# Designing a minibinder for a PqqD family protein

The target is a PqqD family protein from Neoroseomonas, possibly a single domain of it.

Target sequence: MTVSISVFCPTDCFRLEPGVRLRPVPELGHCLAYTPARPALHRLNPSAWLLAELADGRPLAAIAADFGEAMAEIGGEAKLSDVEAALVGLIELGIVGKLATPATEGSQNA

Starting binder: QFESALSLSEEERKKQRIKMIKKLLREYVEKMMKAIKEASGEEDEEELLEITIKLLLPSAVQTSQ

All structures and outcomes here are model predictions, and none has been checked by experiment.

## 1. Position 60

The first edit is A to G at position 60, in a binder loop. A60 forms a backbone hydrogen bond with target N45 and rests against A48. What does removing its methyl group do?

Result: The modelled interaction gets stronger, and this variant becomes the baseline. G60 keeps the N45 bond, while binder L56 gains a backbone hydrogen bond to target S47 and binder L57 reaches target L51. Glycine's small size and flexibility may let the neighboring helix settle more closely.

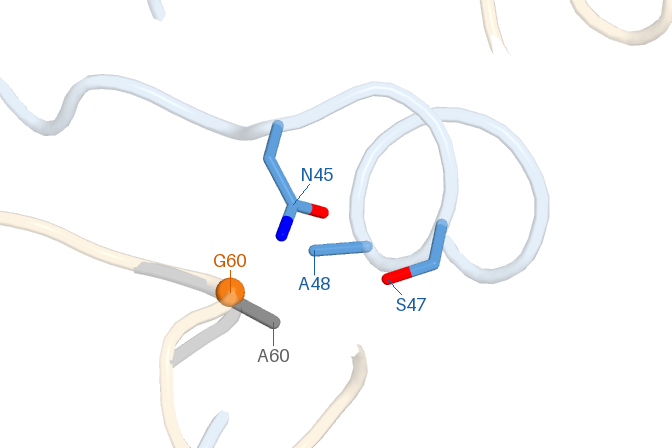
A to G at position 60 beside target N45, S47 and A48, with the old side chain gray, the new one orange and target residues blue. Only one of the repeated predictions is pictured each time, with dashes for its possible hydrogen bonds; only those that persist from model to model count as bonds in the text.

## 2. Positions 17, 49 and 57

This variant combines R to Q at position 17, L to E at position 49 and L to V at position 57. R17 forms a salt bridge with target E53, L49 touches G75, and L57 lies against S47, L51, F67, D82 and A86. How does the trio fare?

Result: Computed binding goes down sharply, and the binder shifts position. Q17 only hydrogen-bonds to target E53, E49 grazes G75, and V57 has no stable contact. Lost packing and lost charge pairing could both contribute.

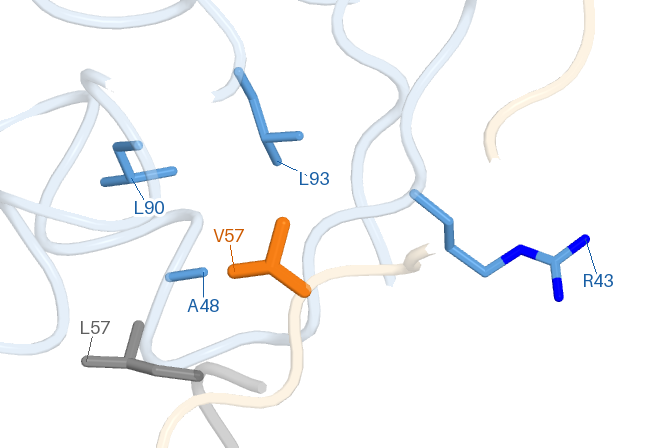
L to V at position 57 near target R43, A48, L90 and L93, with the old binder overlaid on the new pose.

## 3. Position 25

In the binder's first helix, L25 contacts target P46 and S47. Does L to M at position 25 suit this spot?

Result: The modelled interface deteriorates markedly. M25 touches target P46, A70 and I74, while binder Y28, V29 and L57 each lose a contact. The longer side chain may disturb its neighbors in this particular baseline.

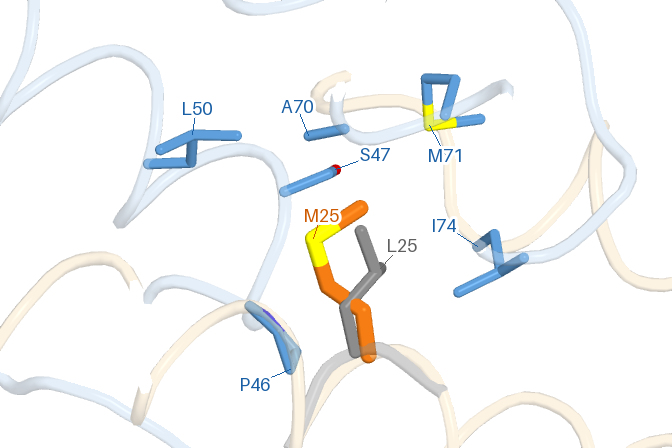
L to M at position 25 among target P46, S47, L50, A70, M71 and I74.

## 4. Position 26

Binder R26 hydrogen-bonds to the backbone of target E73 and leans on I74. What follows from R to A at position 26?

Result: Computed binding is about the same, so the baseline stays. A26 merely brushes target I74, suggesting that arginine's contacts add little.

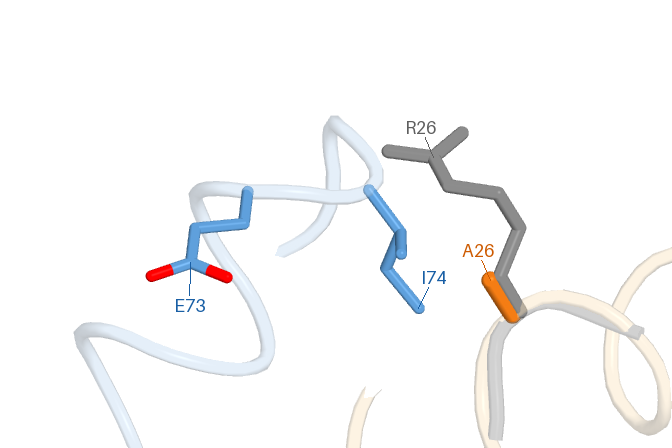
R to A at position 26 beside target E73 and I74.

## 5. Position 49

L49, in the binder's second helix, touches target G75. Does L to R at position 49 make a difference?

Result: The modelled interaction holds steady, and the edit is not kept. R49 still touches target G75 and adds a hydrogen bond to the I74 backbone, while binder I53 loses target M71. The gain and loss may cancel.

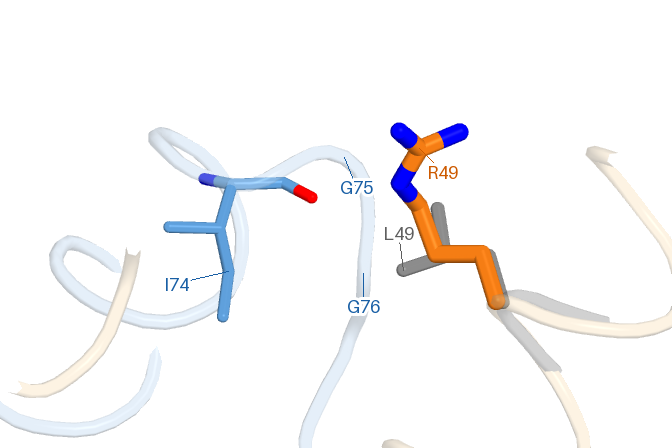
R replacing L at position 49 near target I74, G75 and G76.

## 6. Position 26 again

R to G at position 26 removes the side chain that meets target E73 and I74. How does the binder's helix take a glycine?

Result: Computed binding is essentially unchanged, and the baseline keeps R26. Like alanine, glycine hardly touches target I74, so this side chain appears dispensable.

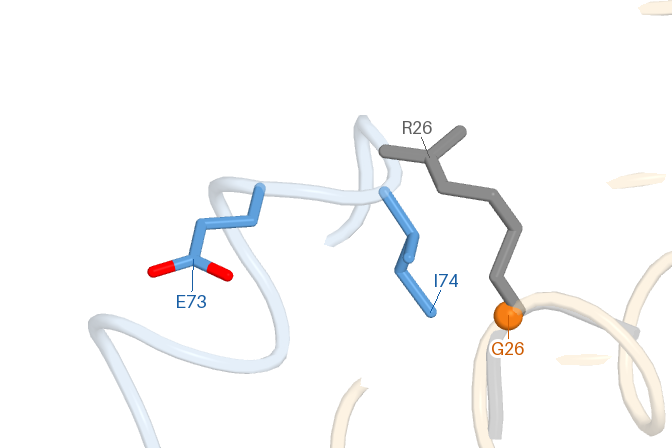
R to G at position 26 next to target E73 and I74.

## 7. Position 56

Binder L56 sits against target S47 and M71, and its backbone hydrogen-bonds to N45 and S47. What happens with L to F at position 56?

Result: The modelled interaction gets much weaker. F56 retains the packing but loses the bond to target S47, and binder L57 loses target S47, L51 and A86. A rigid ring is probably too bulky here.

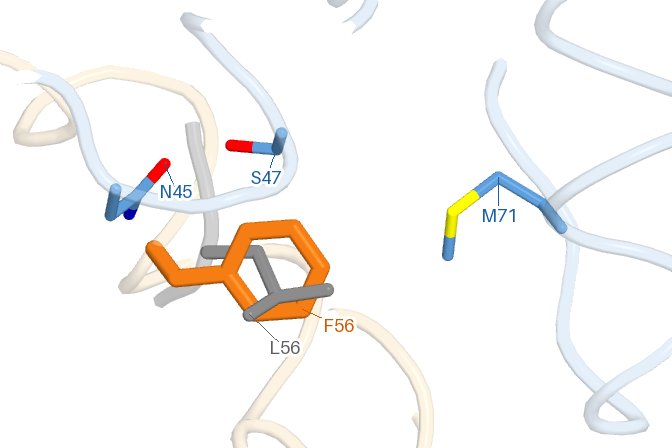
L to F at position 56 with target N45, S47 and M71.

## 8. Positions 20, 24 and 63

The edits are M to Q at position 20, L to M at position 24 and T to S at position 63. M20 and L24 both cover target P26 and W49, and L24 also touches P46. T63 contacts and hydrogen-bonds to H42. What is their joint effect?

Result: Computed binding goes down. Q20 makes no lasting contact, M24 adds target G29, and S63 keeps only the hydrogen bond. Binder V61 also loses target H42. Thinner nonpolar coverage is a plausible cause, though no edit is isolated.

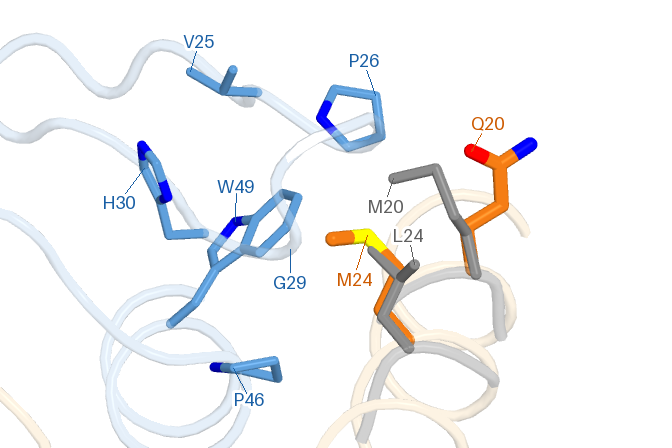
L to M at position 24 and M to Q at position 20 near target V25, P26, G29, H30, P46 and W49.

## 9. Positions 21, 25 and 53

Next come I to M at position 21, L to F at position 25 and I to L at position 53. I21 touches target P46, W49, L50 and E53, L25 meets P46 and S47, and I53 meets M71, I74 and G76. Are these hydrophobic residues interchangeable?

Result: The modelled interface deteriorates substantially. F25 spreads onto target A70, M71 and I74, but M21 loses P46 and L53 keeps only M71. Binder K14 loses its salt bridge with target D56, although binder K22 gains others. Shape seems to matter as well as hydrophobicity.

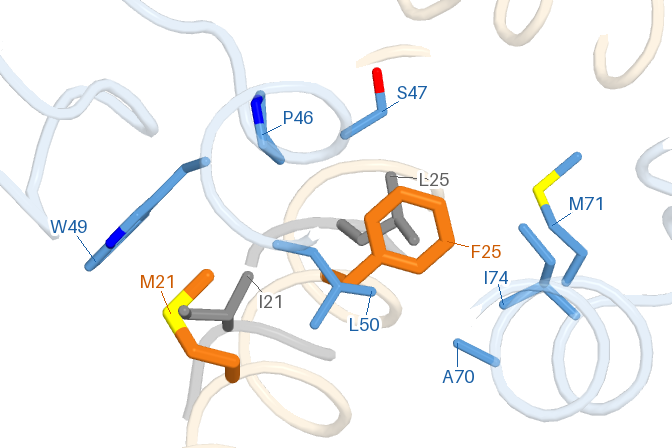
L to F at position 25 and I to M at position 21 among target P46, S47, W49, L50, A70, M71 and I74.

## 10. Positions 21, 56 and 64

This variant has I to V at position 21, L to H at position 56 and S to Q at position 64. I21 spans target P46, W49, L50 and E53, L56 rests on S47 and M71, and S64 pairs with the L41 backbone. Which way does the prediction move?

Result: Computed binding goes down steeply. Q64 adds packing against target L41 and R43, but V21 loses P46 and E53, and H56 keeps only its backbone bond to N45. Poorer filling of these sites may outweigh the gain.

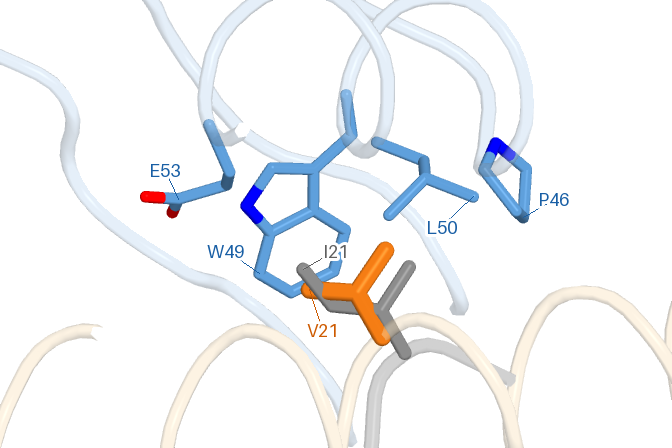
I to V at position 21 facing target P46, W49, L50 and E53.

## 11. Position 20

Binder M20 lies on target P26 and W49. What does M to I at position 20 do?

Result: The modelled interaction stays about level, and the baseline stands. I20 only skims target P26, so methionine's contacts appear nonessential.

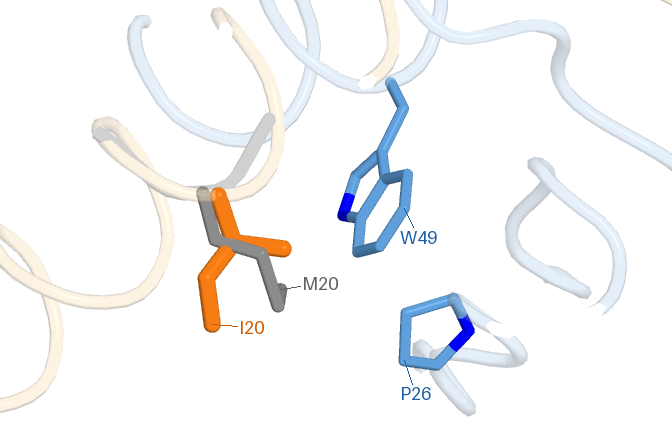
M to I at position 20 near target P26 and W49.

## 12. Positions 1, 56 and 58

The edits are Q to M at position 1, L to M at position 56 and P to A at position 58. Only L56 consistently touches the target, packing against S47 and M71 and bonding through its backbone to N45 and S47. How does this combination compare?

Result: The modelled interface improves, and all three edits enter the baseline. M56 preserves leucine's contacts, while M1 and A58 make no steady ones. Binder K22, L49 and I53 gain target E73, G76 and A78 respectively, though binder L57 loses S47, L51 and A86. Flexible methionine may fit better, or removing proline may relax the helix, but their effects cannot be separated.

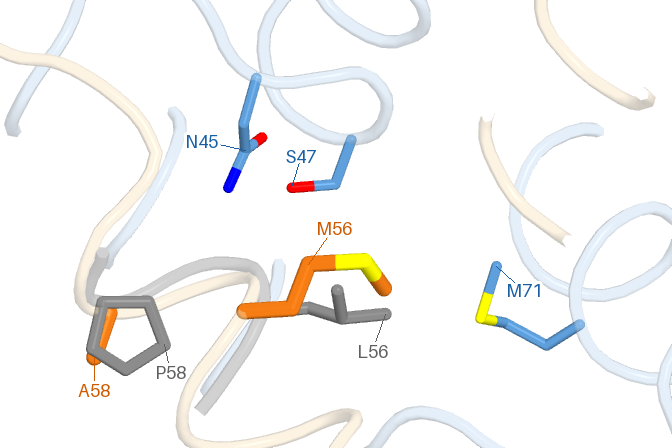
L to M at position 56 and P to A at position 58 with target N45, S47 and M71.

## 13. Positions 26, 28 and 57

Consider R to A at position 26, Y to W at position 28 and L to F at position 57. R26 meets target E73 and I74, Y28 meets N45 and P46, and L57 now meets F67 and D82. What comes of a smaller residue and two larger ones?

Result: Computed binding shows no clear change, and none is kept. F57 adds target A78 and A86, W28 loses N45, and A26 scarcely reaches I74. The larger rings appear tolerated, at least together.

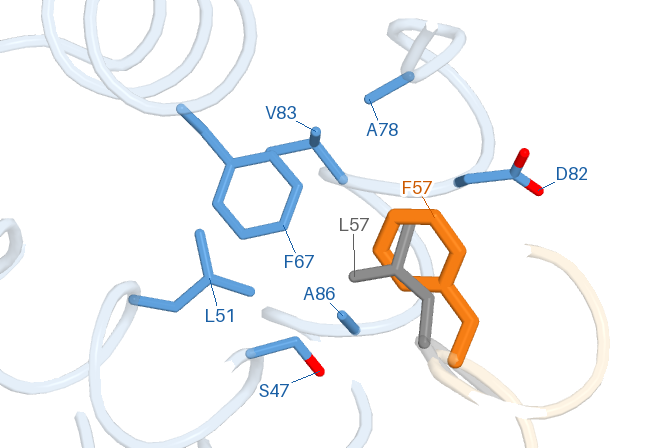
L to F at position 57 among target S47, L51, F67, A78, D82, V83 and A86.

## 14. Positions 50, 56 and 62

Here the edits are E to K at position 50, M to Q at position 56 and Q to M at position 62. E50 grazes target K79, M56 rests on S47 and M71, and Q62 contacts R43 through backbone and side chain. What does rearranging polarity and charge do?

Result: The modelled interaction gets far weaker. Q56 adds hydrogen bonding to target S47 but loses M71, M62 keeps only the backbone bond, and K50 grazes E77. Binder K54 loses its salt bridge to target D82. A polar residue may suit position 56 poorly, though the other edits could share responsibility.

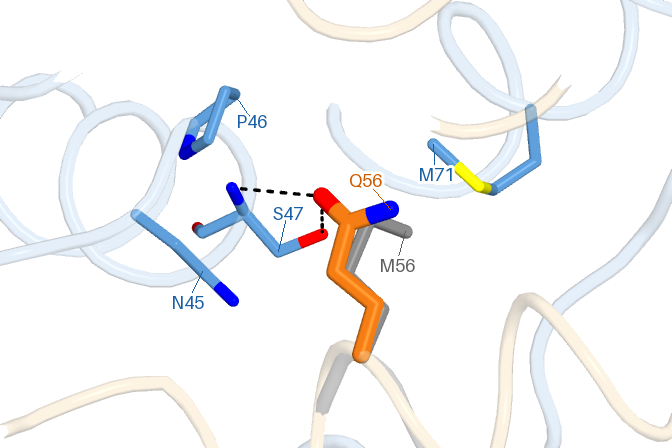
M to Q at position 56 beside target N45, P46, S47 and M71.

## 15. Position 25 again

In the current baseline, L25 touches target P46 and M71. How does L to M at position 25 fare in this setting?

Result: Computed binding hardly moves, and leucine stays. M25 keeps both contacts and adds target S47 and L50. The contrast with variant 3 suggests that this edit's effect depends on the surrounding packing.

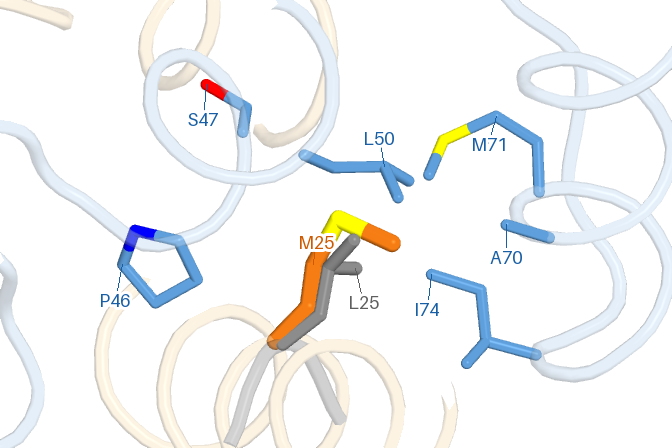
L to M at position 25 in the updated baseline, with target P46, S47, L50, A70, M71 and I74.

## 16. Position 29

Binder V29 touches target I74. Does V to T at position 29, which introduces a hydroxyl group, matter?

Result: The modelled interface is about as good as before, and the baseline is retained. T29 still touches target I74, probably because threonine resembles valine in shape.

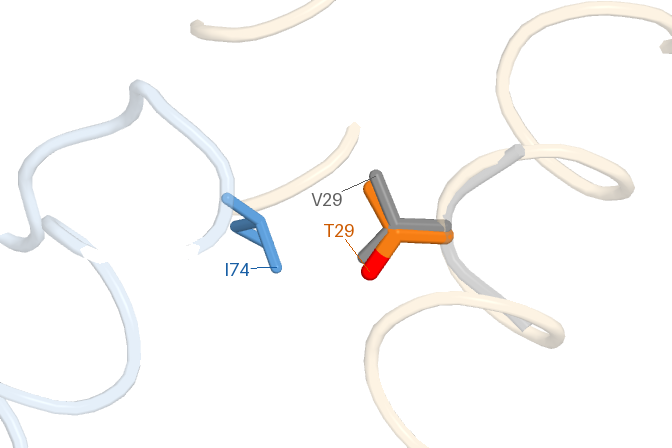
V to T at position 29 against target I74.

## What this target wants

The best design is variant 12, with M1, M56, A58 and G60. Its computed binding is far stronger than the starting binder's, and its interface is predicted with confidence.

Final binder: MFESALSLSEEERKKQRIKMIKKLLREYVEKMMKAIKEASGEEDEEELLEITIKLMLASGVQTSQ

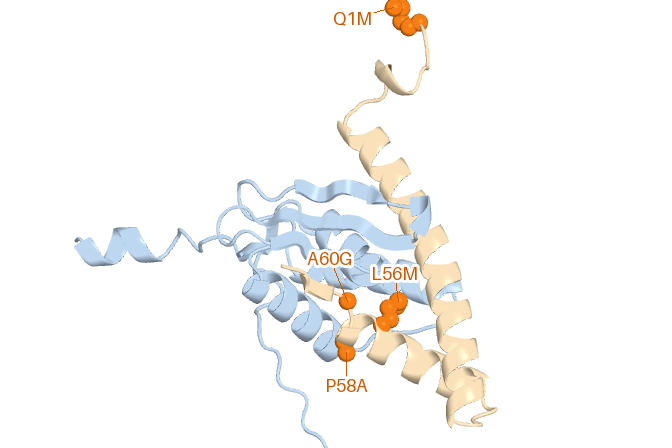
The final complex, with the target pale blue, the binder pale orange and side chains that differ from the start as orange spheres.

The predictions favor a hydrophobic first-helix face, with binder I21, L24 and L25 covering the target patch around P46 and W49. Binder K14, R17 and K22 pair with the target's acidic D56, E53 and E73. On the second helix, they favor I53 and a nonaromatic, nonpolar residue at position 56 against target M71, with leucine or phenylalanine at position 57 against F67. Glycine is favored at position 60, leading into a binder strand whose Q62 and S64 pair with the backbone of target R43 and L41.

Binder positions 20, 26, 29 and 49 tolerate the single edits tried. The clearest thing to avoid is phenylalanine at position 56. Polar residues there, valine at position 57 and replacements for I21 also look unfavorable, although they appear only alongside other edits.